The starting design was a 69-residue minibinder with three helices, set against a cutinase from Verticillium.

Target sequence: MRIFVLLATATLALARSPSLTPRAVETGEFDAESLARLETLNQVNVSDPAIAASIVSNELTLGGCRDVIFVFARGTSEQGNMGTLVGPPLSGGLKSIYGDSRVATEGVNYAAIPAPNFLPGGTDGPSIAAMSSILLGAAMNCPASKVVVGGYSQGAAVAHRSIESLPPVAKNQIVGVLTVGDTQKTQDGSRIFNFPPDRVSFLCNPGDVICDGQLVVLAPHLDYTRRAGEGVGFLASKIGIL

Starting design: MIQAEDMTDEQINKFFDKMMEFYGIYYESQPDPMGPGGPSKEEFLSFFTEEEYEIYKQLNEMFKNTRKR

This is the structural model for those sequences.
Amino acid sequence: MRIFVLLATATLALARSPSLTPRAVETGEFDAESLARLETLNQVNVSDPAIAASIVSNELTLGGCRDVIFVFARGTSEQGNMGTLVGPPLSGGLKSIYGDSRVATEGVNYAAIPAPNFLPGGTDGPSIAAMSSILLGAAMNCPASKVVVGGYSQGAAVAHRSIESLPPVAKNQIVGVLTVGDTQKTQDGSRIFNFPPDRVSFLCNPGDVICDGQLVVLAPHLDYTRRAGEGVGFLASKIGIL
Amino acid sequence: MIQAEDMTDEQINKFFDKMMEFYGIYYESQPDPMGPGGPSKEEFLSFFTEEEYEIYKQLNEMFKNTRKR
Repeated sequence: MRIFVLLATATLALARSPSLTPRAVETGEFDAESLARLETLNQVNVSDPAIAASIVSNELTLGGCRDVIFVFARGTSEQGNMGTLVGPPLSGGLKSIYGDSRVATEGVNYAAIPAPNFLPGGTDGPSIAAMSSILLGAAMNCPASKVVVGGYSQGAAVAHRSIESLPPVAKNQIVGVLTVGDTQKTQDGSRIFNFPPDRVSFLCNPGDVICDGQLVVLAPHLDYTRRAGEGVGFLASKIGIL
Repeated sequence: MIQAEDMTDEQINKFFDKMMEFYGIYYESQPDPMGPGGPSKEEFLSFFTEEEYEIYKQLNEMFKNTRKR
């Protein structure tokens, strides 16, 4: 499990000595305040049993069909299969609107390691296959369900690559796609190939340059939990009344 | 000098972790971390070697070129 670390302060020129050195391990070593903010932004309080359970979700695989199937791919290095920043608040929001028993949330079990971000397409074959397999299974086993897809950071690339090559029966079942901090938004020309653009929303914070095609992880890239309600609203607008 | 395109996945993963550590430190130094902009070259070189800075530039260029073929 990996913790994203937020940075320490640089000071005046005289104090700009090694406080910015590599890792400088120091860092104040992930000083307590910075680490707490990182845990708030990247890693929810996992000592709370309800929160810990929400970072892993296999409700479709383990529980079968529900009226709504929410398939989500987490960001690079996030915990579980739902992560902490985006997946859980989206899942919780959908369940708040439709009811727990009517929404099956399935996190994509993919490695979410950094290197595939640099491959053509922004992720690797096993990651794409992991999501495609879930989406194909939903089409085969749950044809009456409405499917919505989410992806954060590299998980957005997983969604792009998986959806663009789905056969029509599975592709047409996807009523909405939400990508967040999307590593492939600019690279794909602000669309998902071979998929209706009116079913897609790209949620990008001002200053999150990853959405502009630069792999620079700035604070806006880690600040999407607070916008989960907007994402839920979009997906609910596509799901409609059940 | 190693080229980014010749790095193994493990080397890239480790470099990415160092980038995340740097950005964590950089943000704490900013009066408005949600504001526009990012670190200058000088700020990078206070944390990275020149070789590492070149690798960073190459990786960023590779990321820009991850367009679907």

The binder's first helix ran from the target's Pro114, Ala115 and Phe118 to its hydrophobic stretch between Leu215 and Ala219. The third helix also leaned on target Phe118 and set the binder's Phe63 between these patches, while the tail reached target Pro120 and Glu164. All structures and outcomes described here were computed, and none was measured in an experiment.

## Variant 1: position 13

Swapping asparagine 13 to valine, in the first helix, made the design rank far worse. Asn13 had rested against target Pro114 and hydrogen-bonded to the backbone of Ala115. Valine's side chain cannot form that bond and suits helices poorly, but the variant could not be placed reliably, so the cause remained uncertain.

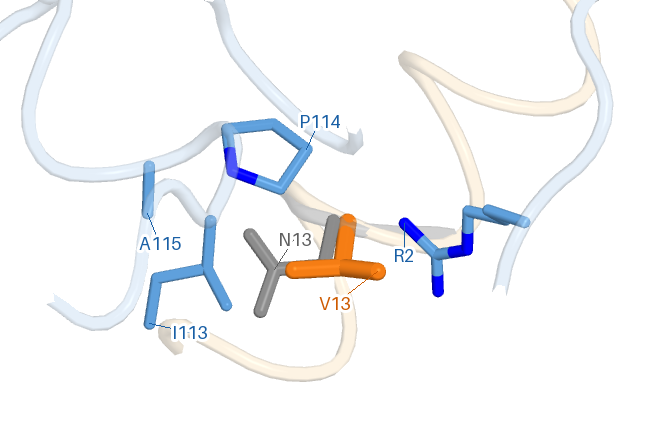
Asparagine 13 (gray) to valine (orange), overlaid on the earlier pose, with target Ile113, Pro114 and Ala115 in blue. Only one of the repeated predictions is pictured each time, with dashes for its possible hydrogen bonds; a bond that most other predictions lack is treated as absent in the text.

## Variant 2: position 63

With phenylalanine 63 changed to methionine, the variant ranked far worse. The ring had lain among target Phe118, Thr183, Gly213, Gln214 and Leu215. No dependable pose emerged, but a flexible chain probably filled this space less well than a broad ring.

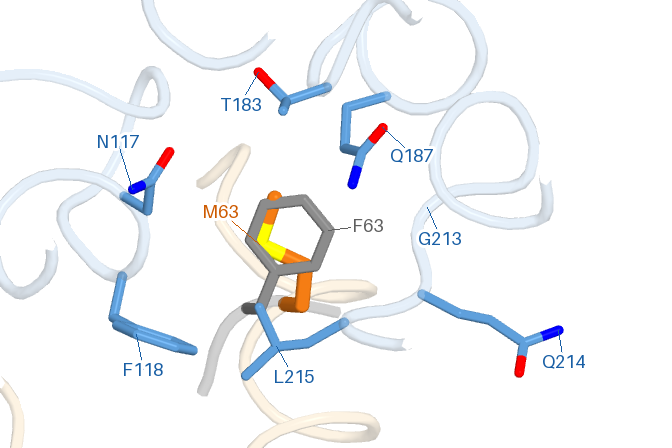
Phenylalanine 63 to methionine, with target Phe118, Thr183 and Leu215.

## Variant 3: position 13

The swap of asparagine 13 to methionine ranked worse. Methionine suits helices, but cannot replace the amide's bond to target Ala115. That loss may have mattered in this design, although the binder's placement was too uncertain to tell.

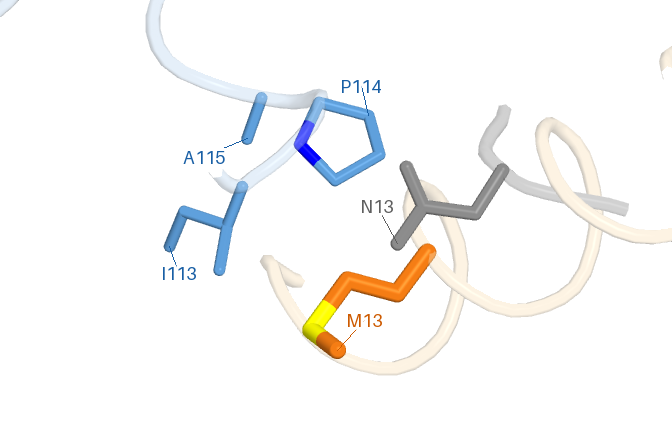
Asparagine 13 to methionine, with target Ile113, Pro114 and Ala115.

## Variant 4: positions 13, 28 and 59

Asparagine 13 to tyrosine, glutamate 28 to histidine and leucine 59 to valine together ranked far worse. Asn13 had bonded to target Ala115, Glu28 had grazed target Ser34, and Leu59, in the third helix, had met target Phe118. The new contacts were unresolved, and no individual swap could be blamed.

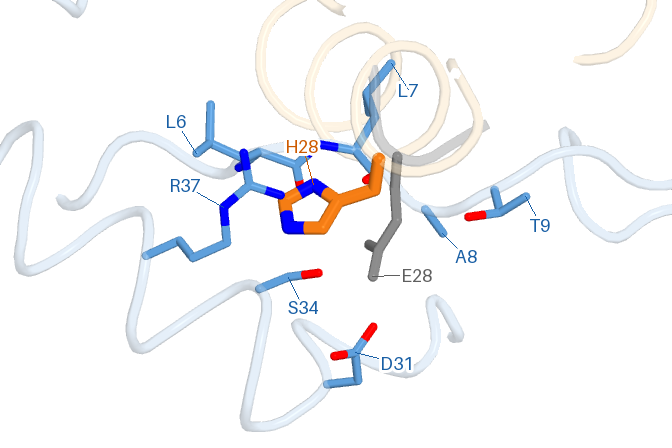
Glutamate 28 to histidine, overlaid on the earlier pose, with target Asp31, Ser34 and Arg37.

## Variant 5: position 17

Changing aspartate 17 to tyrosine left the rank about level. This first-helix position, previously without a lasting partner, now bonded to target Ser77 and touched Pro114. However, the binder shifted and its Tyr27 lost a hydrogen bond to target Ala219, perhaps cancelling the gain. The start remained the working design.

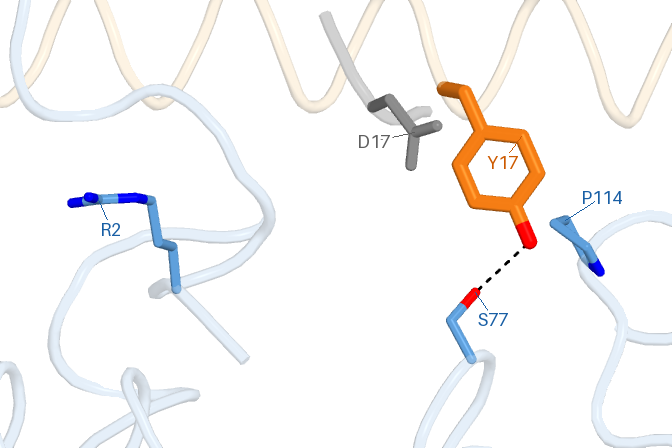
Aspartate 17 to tyrosine, with target Ser77 and Pro114.

## Variant 6: position 44

Phenylalanine 44 to tyrosine, in the second helix, ranked better and entered the working design. Phe44 had made no consistent contact, and Tyr44 only brushed target Val216. The benefit may have been indirect, since the binder shifted and its Tyr56 gained a hydrogen bond to the backbone of target Leu215.

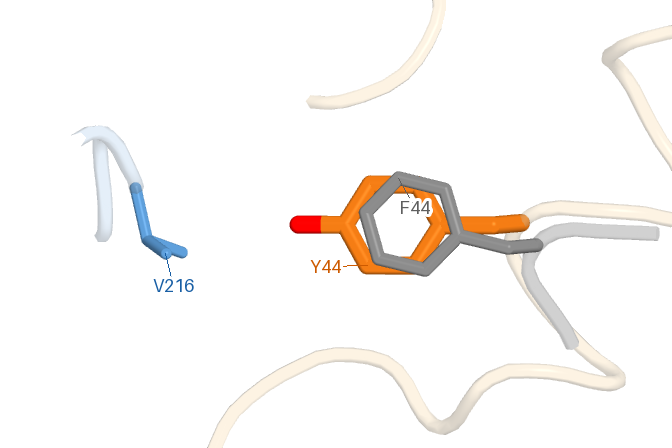
Phenylalanine 44 to tyrosine, with target Val216.

## Variant 7: position 27

Swapping tyrosine 27 to isoleucine gave a better rank, and the change was kept. This first-helix position gave up hydrogen bonds to the target backbone from Val217 to Ala219 but still lay against Leu218 and Ala219. The binder's Tyr26 also reached target Leu218, suggesting that nonpolar fit mattered more here than those bonds.

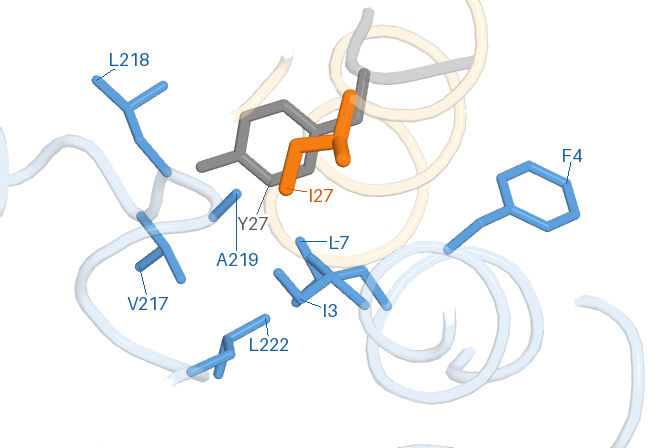
Tyrosine 27 to isoleucine, with target Val217, Leu218 and Ala219.

## Variant 8: position 21

Glutamate 21 to isoleucine ranked about the same and was not kept. In the first helix, Glu21 had skimmed target Ala10 and Thr11, whereas Ile21 met target Phe30 and Leu38 in a shifted pose. Contacts around the binder's tail also changed, and the added hydrophobic packing brought no clear net benefit.

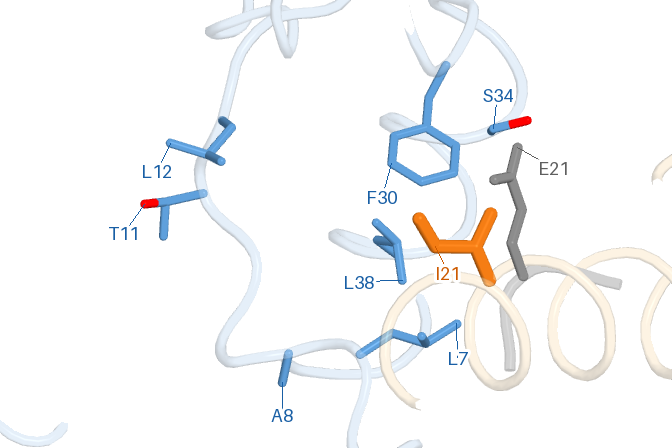
Glutamate 21 to isoleucine, with target Thr11, Phe30 and Leu38.

## Variant 9: position 16

With phenylalanine 16 changed to tryptophan, the variant ranked better and became the working design. Phe16, in the first helix, had touched target Pro114 and Phe118. As the pose adjusted, Trp16 kept these partners and added target Thr76, Asn117 and Leu215. Its larger ring plausibly bridged the target's hydrophobic patches more fully.

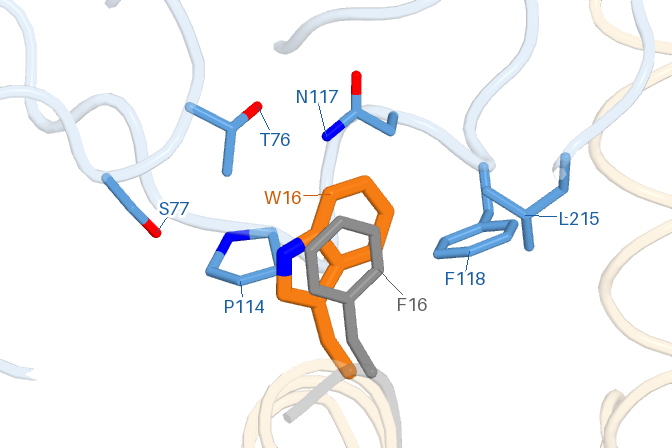
Phenylalanine 16 to tryptophan, with target Thr76, Pro114, Phe118 and Leu215.

## Variant 10: position 34

Methionine 34 to leucine made little difference to the rank and was set aside. Despite a shift in pose, this loop position still rested on target Ala219, Pro220 and Asp223. Either nonpolar side chain appeared adequate.

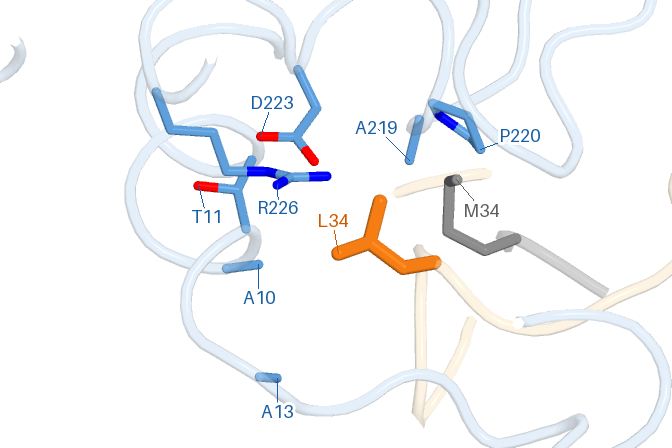
Methionine 34 to leucine, with target Ala219, Pro220 and Asp223.

## Variant 11: position 13

Asparagine 13 to phenylalanine ranked roughly level with the working design, which stayed unchanged. The bond to target Ala115 disappeared, while the ring lay against Ile113 and Pro114 in a shifted pose. Either packing compensated or the bond mattered less in this later design.

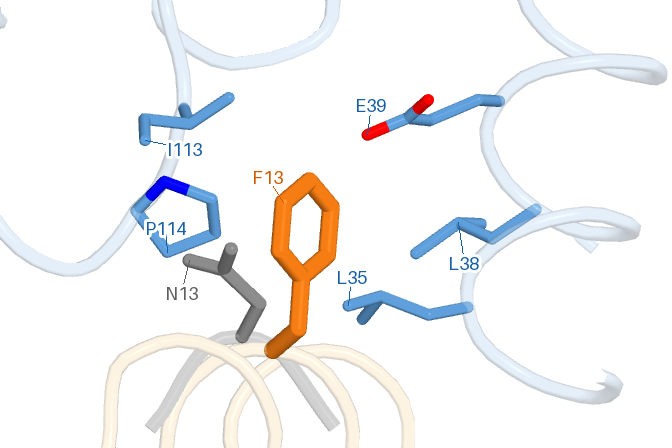
Asparagine 13 to phenylalanine, with the old binder overlaid on the new pose, beside target Ile113 and Pro114.

## Variant 12: position 63

Changing phenylalanine 63 to glutamate produced a far worse rank. The ring's neighbors had included target Phe118, Ile210 and Leu215, an unfavorable setting for a charge. As with methionine, no trustworthy pose resulted, which suggested a need for the ring's size and shape.

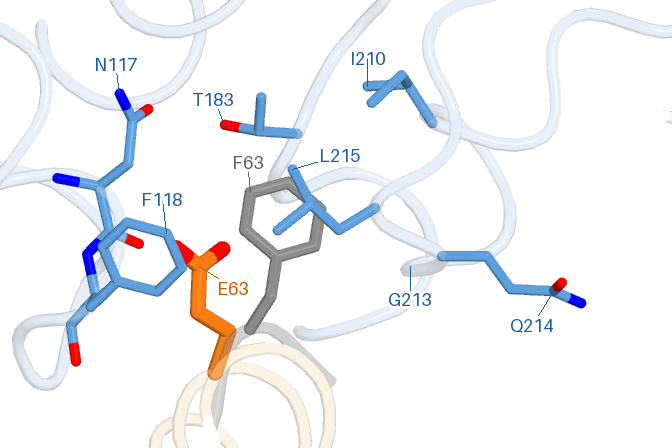
Phenylalanine 63 to glutamate, overlaid on the earlier pose, with target Phe118, Ile210 and Leu215.

## Variant 13: position 13

After the swap of asparagine 13 to glycine, the rank was about unchanged, and asparagine was retained. Gly13 lacked the bond to target Ala115 and scarcely reached Pro114. Because glycine has no side chain to compensate, the bond seemed dispensable here, perhaps because the swaps already adopted had steadied the interface.

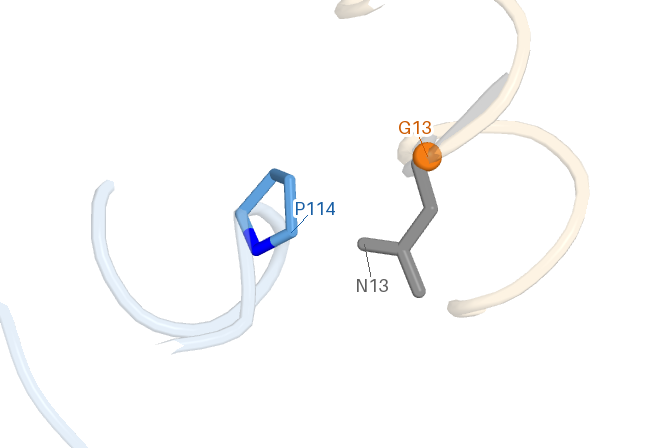
Asparagine 13 to glycine, with the old binder overlaid on the new pose, beside target Pro114.

## Variant 14: position 17

Aspartate 17 to glutamate ranked much the same and was not carried forward. Neither acid held a lasting contact with the target, so a longer chain of the same charge probably had little to offer.

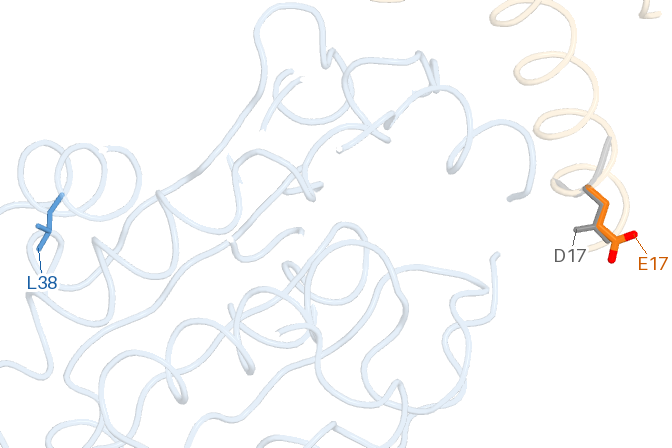
Aspartate 17 to glutamate, with target Leu38.

## Variant 15: position 23

The swap of tyrosine 23 to arginine ranked far worse. From the first helix, Tyr23 had bonded to the backbone of target Leu215 and covered Val216 and Val217. Arg23 kept only the last of these, and the shifted binder lost packing between its Ile27 and target Leu218, and between its Tyr56 and target Leu215. A flexible, charged side chain apparently suited this nonpolar stretch poorly.

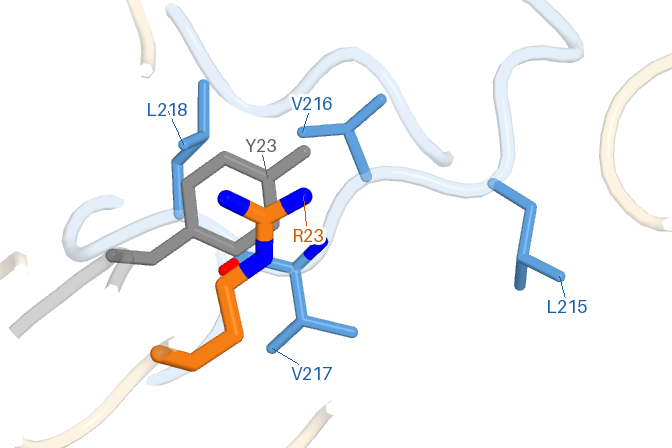
Tyrosine 23 to arginine, with target Leu215 through Leu218.

## Variant 16: positions 19, 36 and 67

Methionine 19 to leucine, proline 36 to alanine and arginine 67 to isoleucine together ranked better, and all joined the working design. Leu19 preserved a first-helix contact with target Leu215, and Ala36, in a loop, newly grazed target Leu218. In the tail, Arg67 had only skirted the target, whereas Ile67 settled against target Pro120, Gly121 and Arg161 as neighboring contacts rearranged. Removing a positive charge near Arg161 may have helped, but no swap was tested alone.

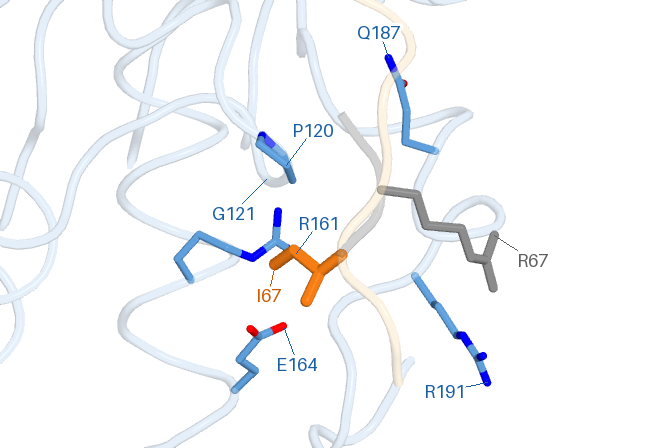
Arginine 67 to isoleucine, with target Pro120, Gly121 and Arg161.

## Variant 17: position 39

With proline 39 changed to tryptophan, the design ranked far worse. The loop proline had lightly touched target Val216 and Leu218. Trp39 pressed against Leu218, but the binder moved: its Tyr26 left that residue, its Leu19 left target Leu215, and its Tyr56 lost the bond to that leucine's backbone. Added bulk or lost loop rigidity may have been responsible.

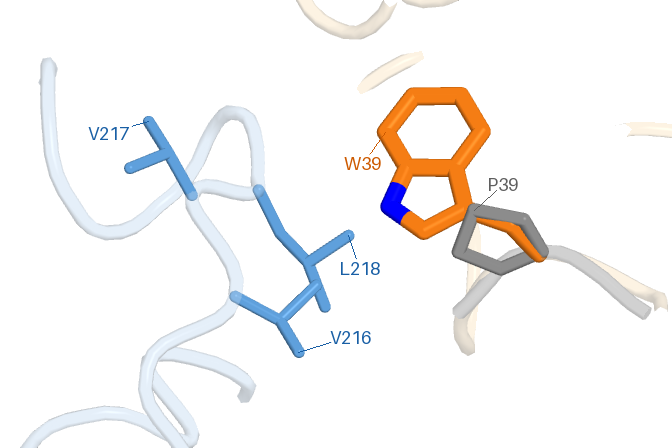
Proline 39 to tryptophan, with target Val216, Val217 and Leu218.

## The final design

Variant 16 was the best overall, ranking far better than the start, with a confidently predicted interface. It differed from the start by Trp16, Leu19, Ile27, Ala36, Tyr44 and Ile67.

Final sequence: MIQAEDMTDEQINKFWDKLMEFYGIYIESQPDPMGAGGPSKEEYLSFFTEEEYEIYKQLNEMFKNTIKR

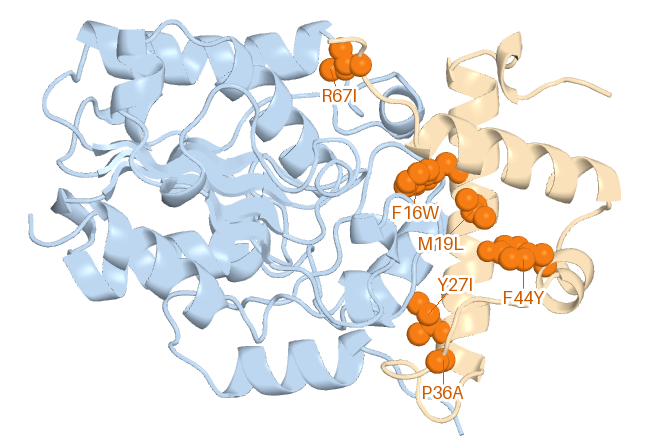
The final complex, with the target pale blue, the binder pale orange and the side chains changed from the start as orange spheres.

The predictions favored a binder that covered the target's Pro114 and Phe118 patch together with its Leu215 to Ala219 stretch. Large aromatic side chains at binder positions 16 and 63 spanned these surfaces, with tyrosine at 23 and a branched nonpolar residue at 27 alongside. The binder's Tyr23, Tyr56 and Asn60 supplied hydrogen bonds to the backbone of target Leu215. On the binder's periphery, tyrosine was preferred at 44 and either methionine or leucine served at 34, while Leu19, Ala36 and Ile67 were supported only as a set.

The predictions disfavored replacing the binder's ring at 63, introducing charge at 23 or 63, and placing tryptophan at 39. Asparagine was the safest choice at 13, although the later design tolerated phenylalanine and glycine, and extra contacts at 17 and 21 brought no clear gain.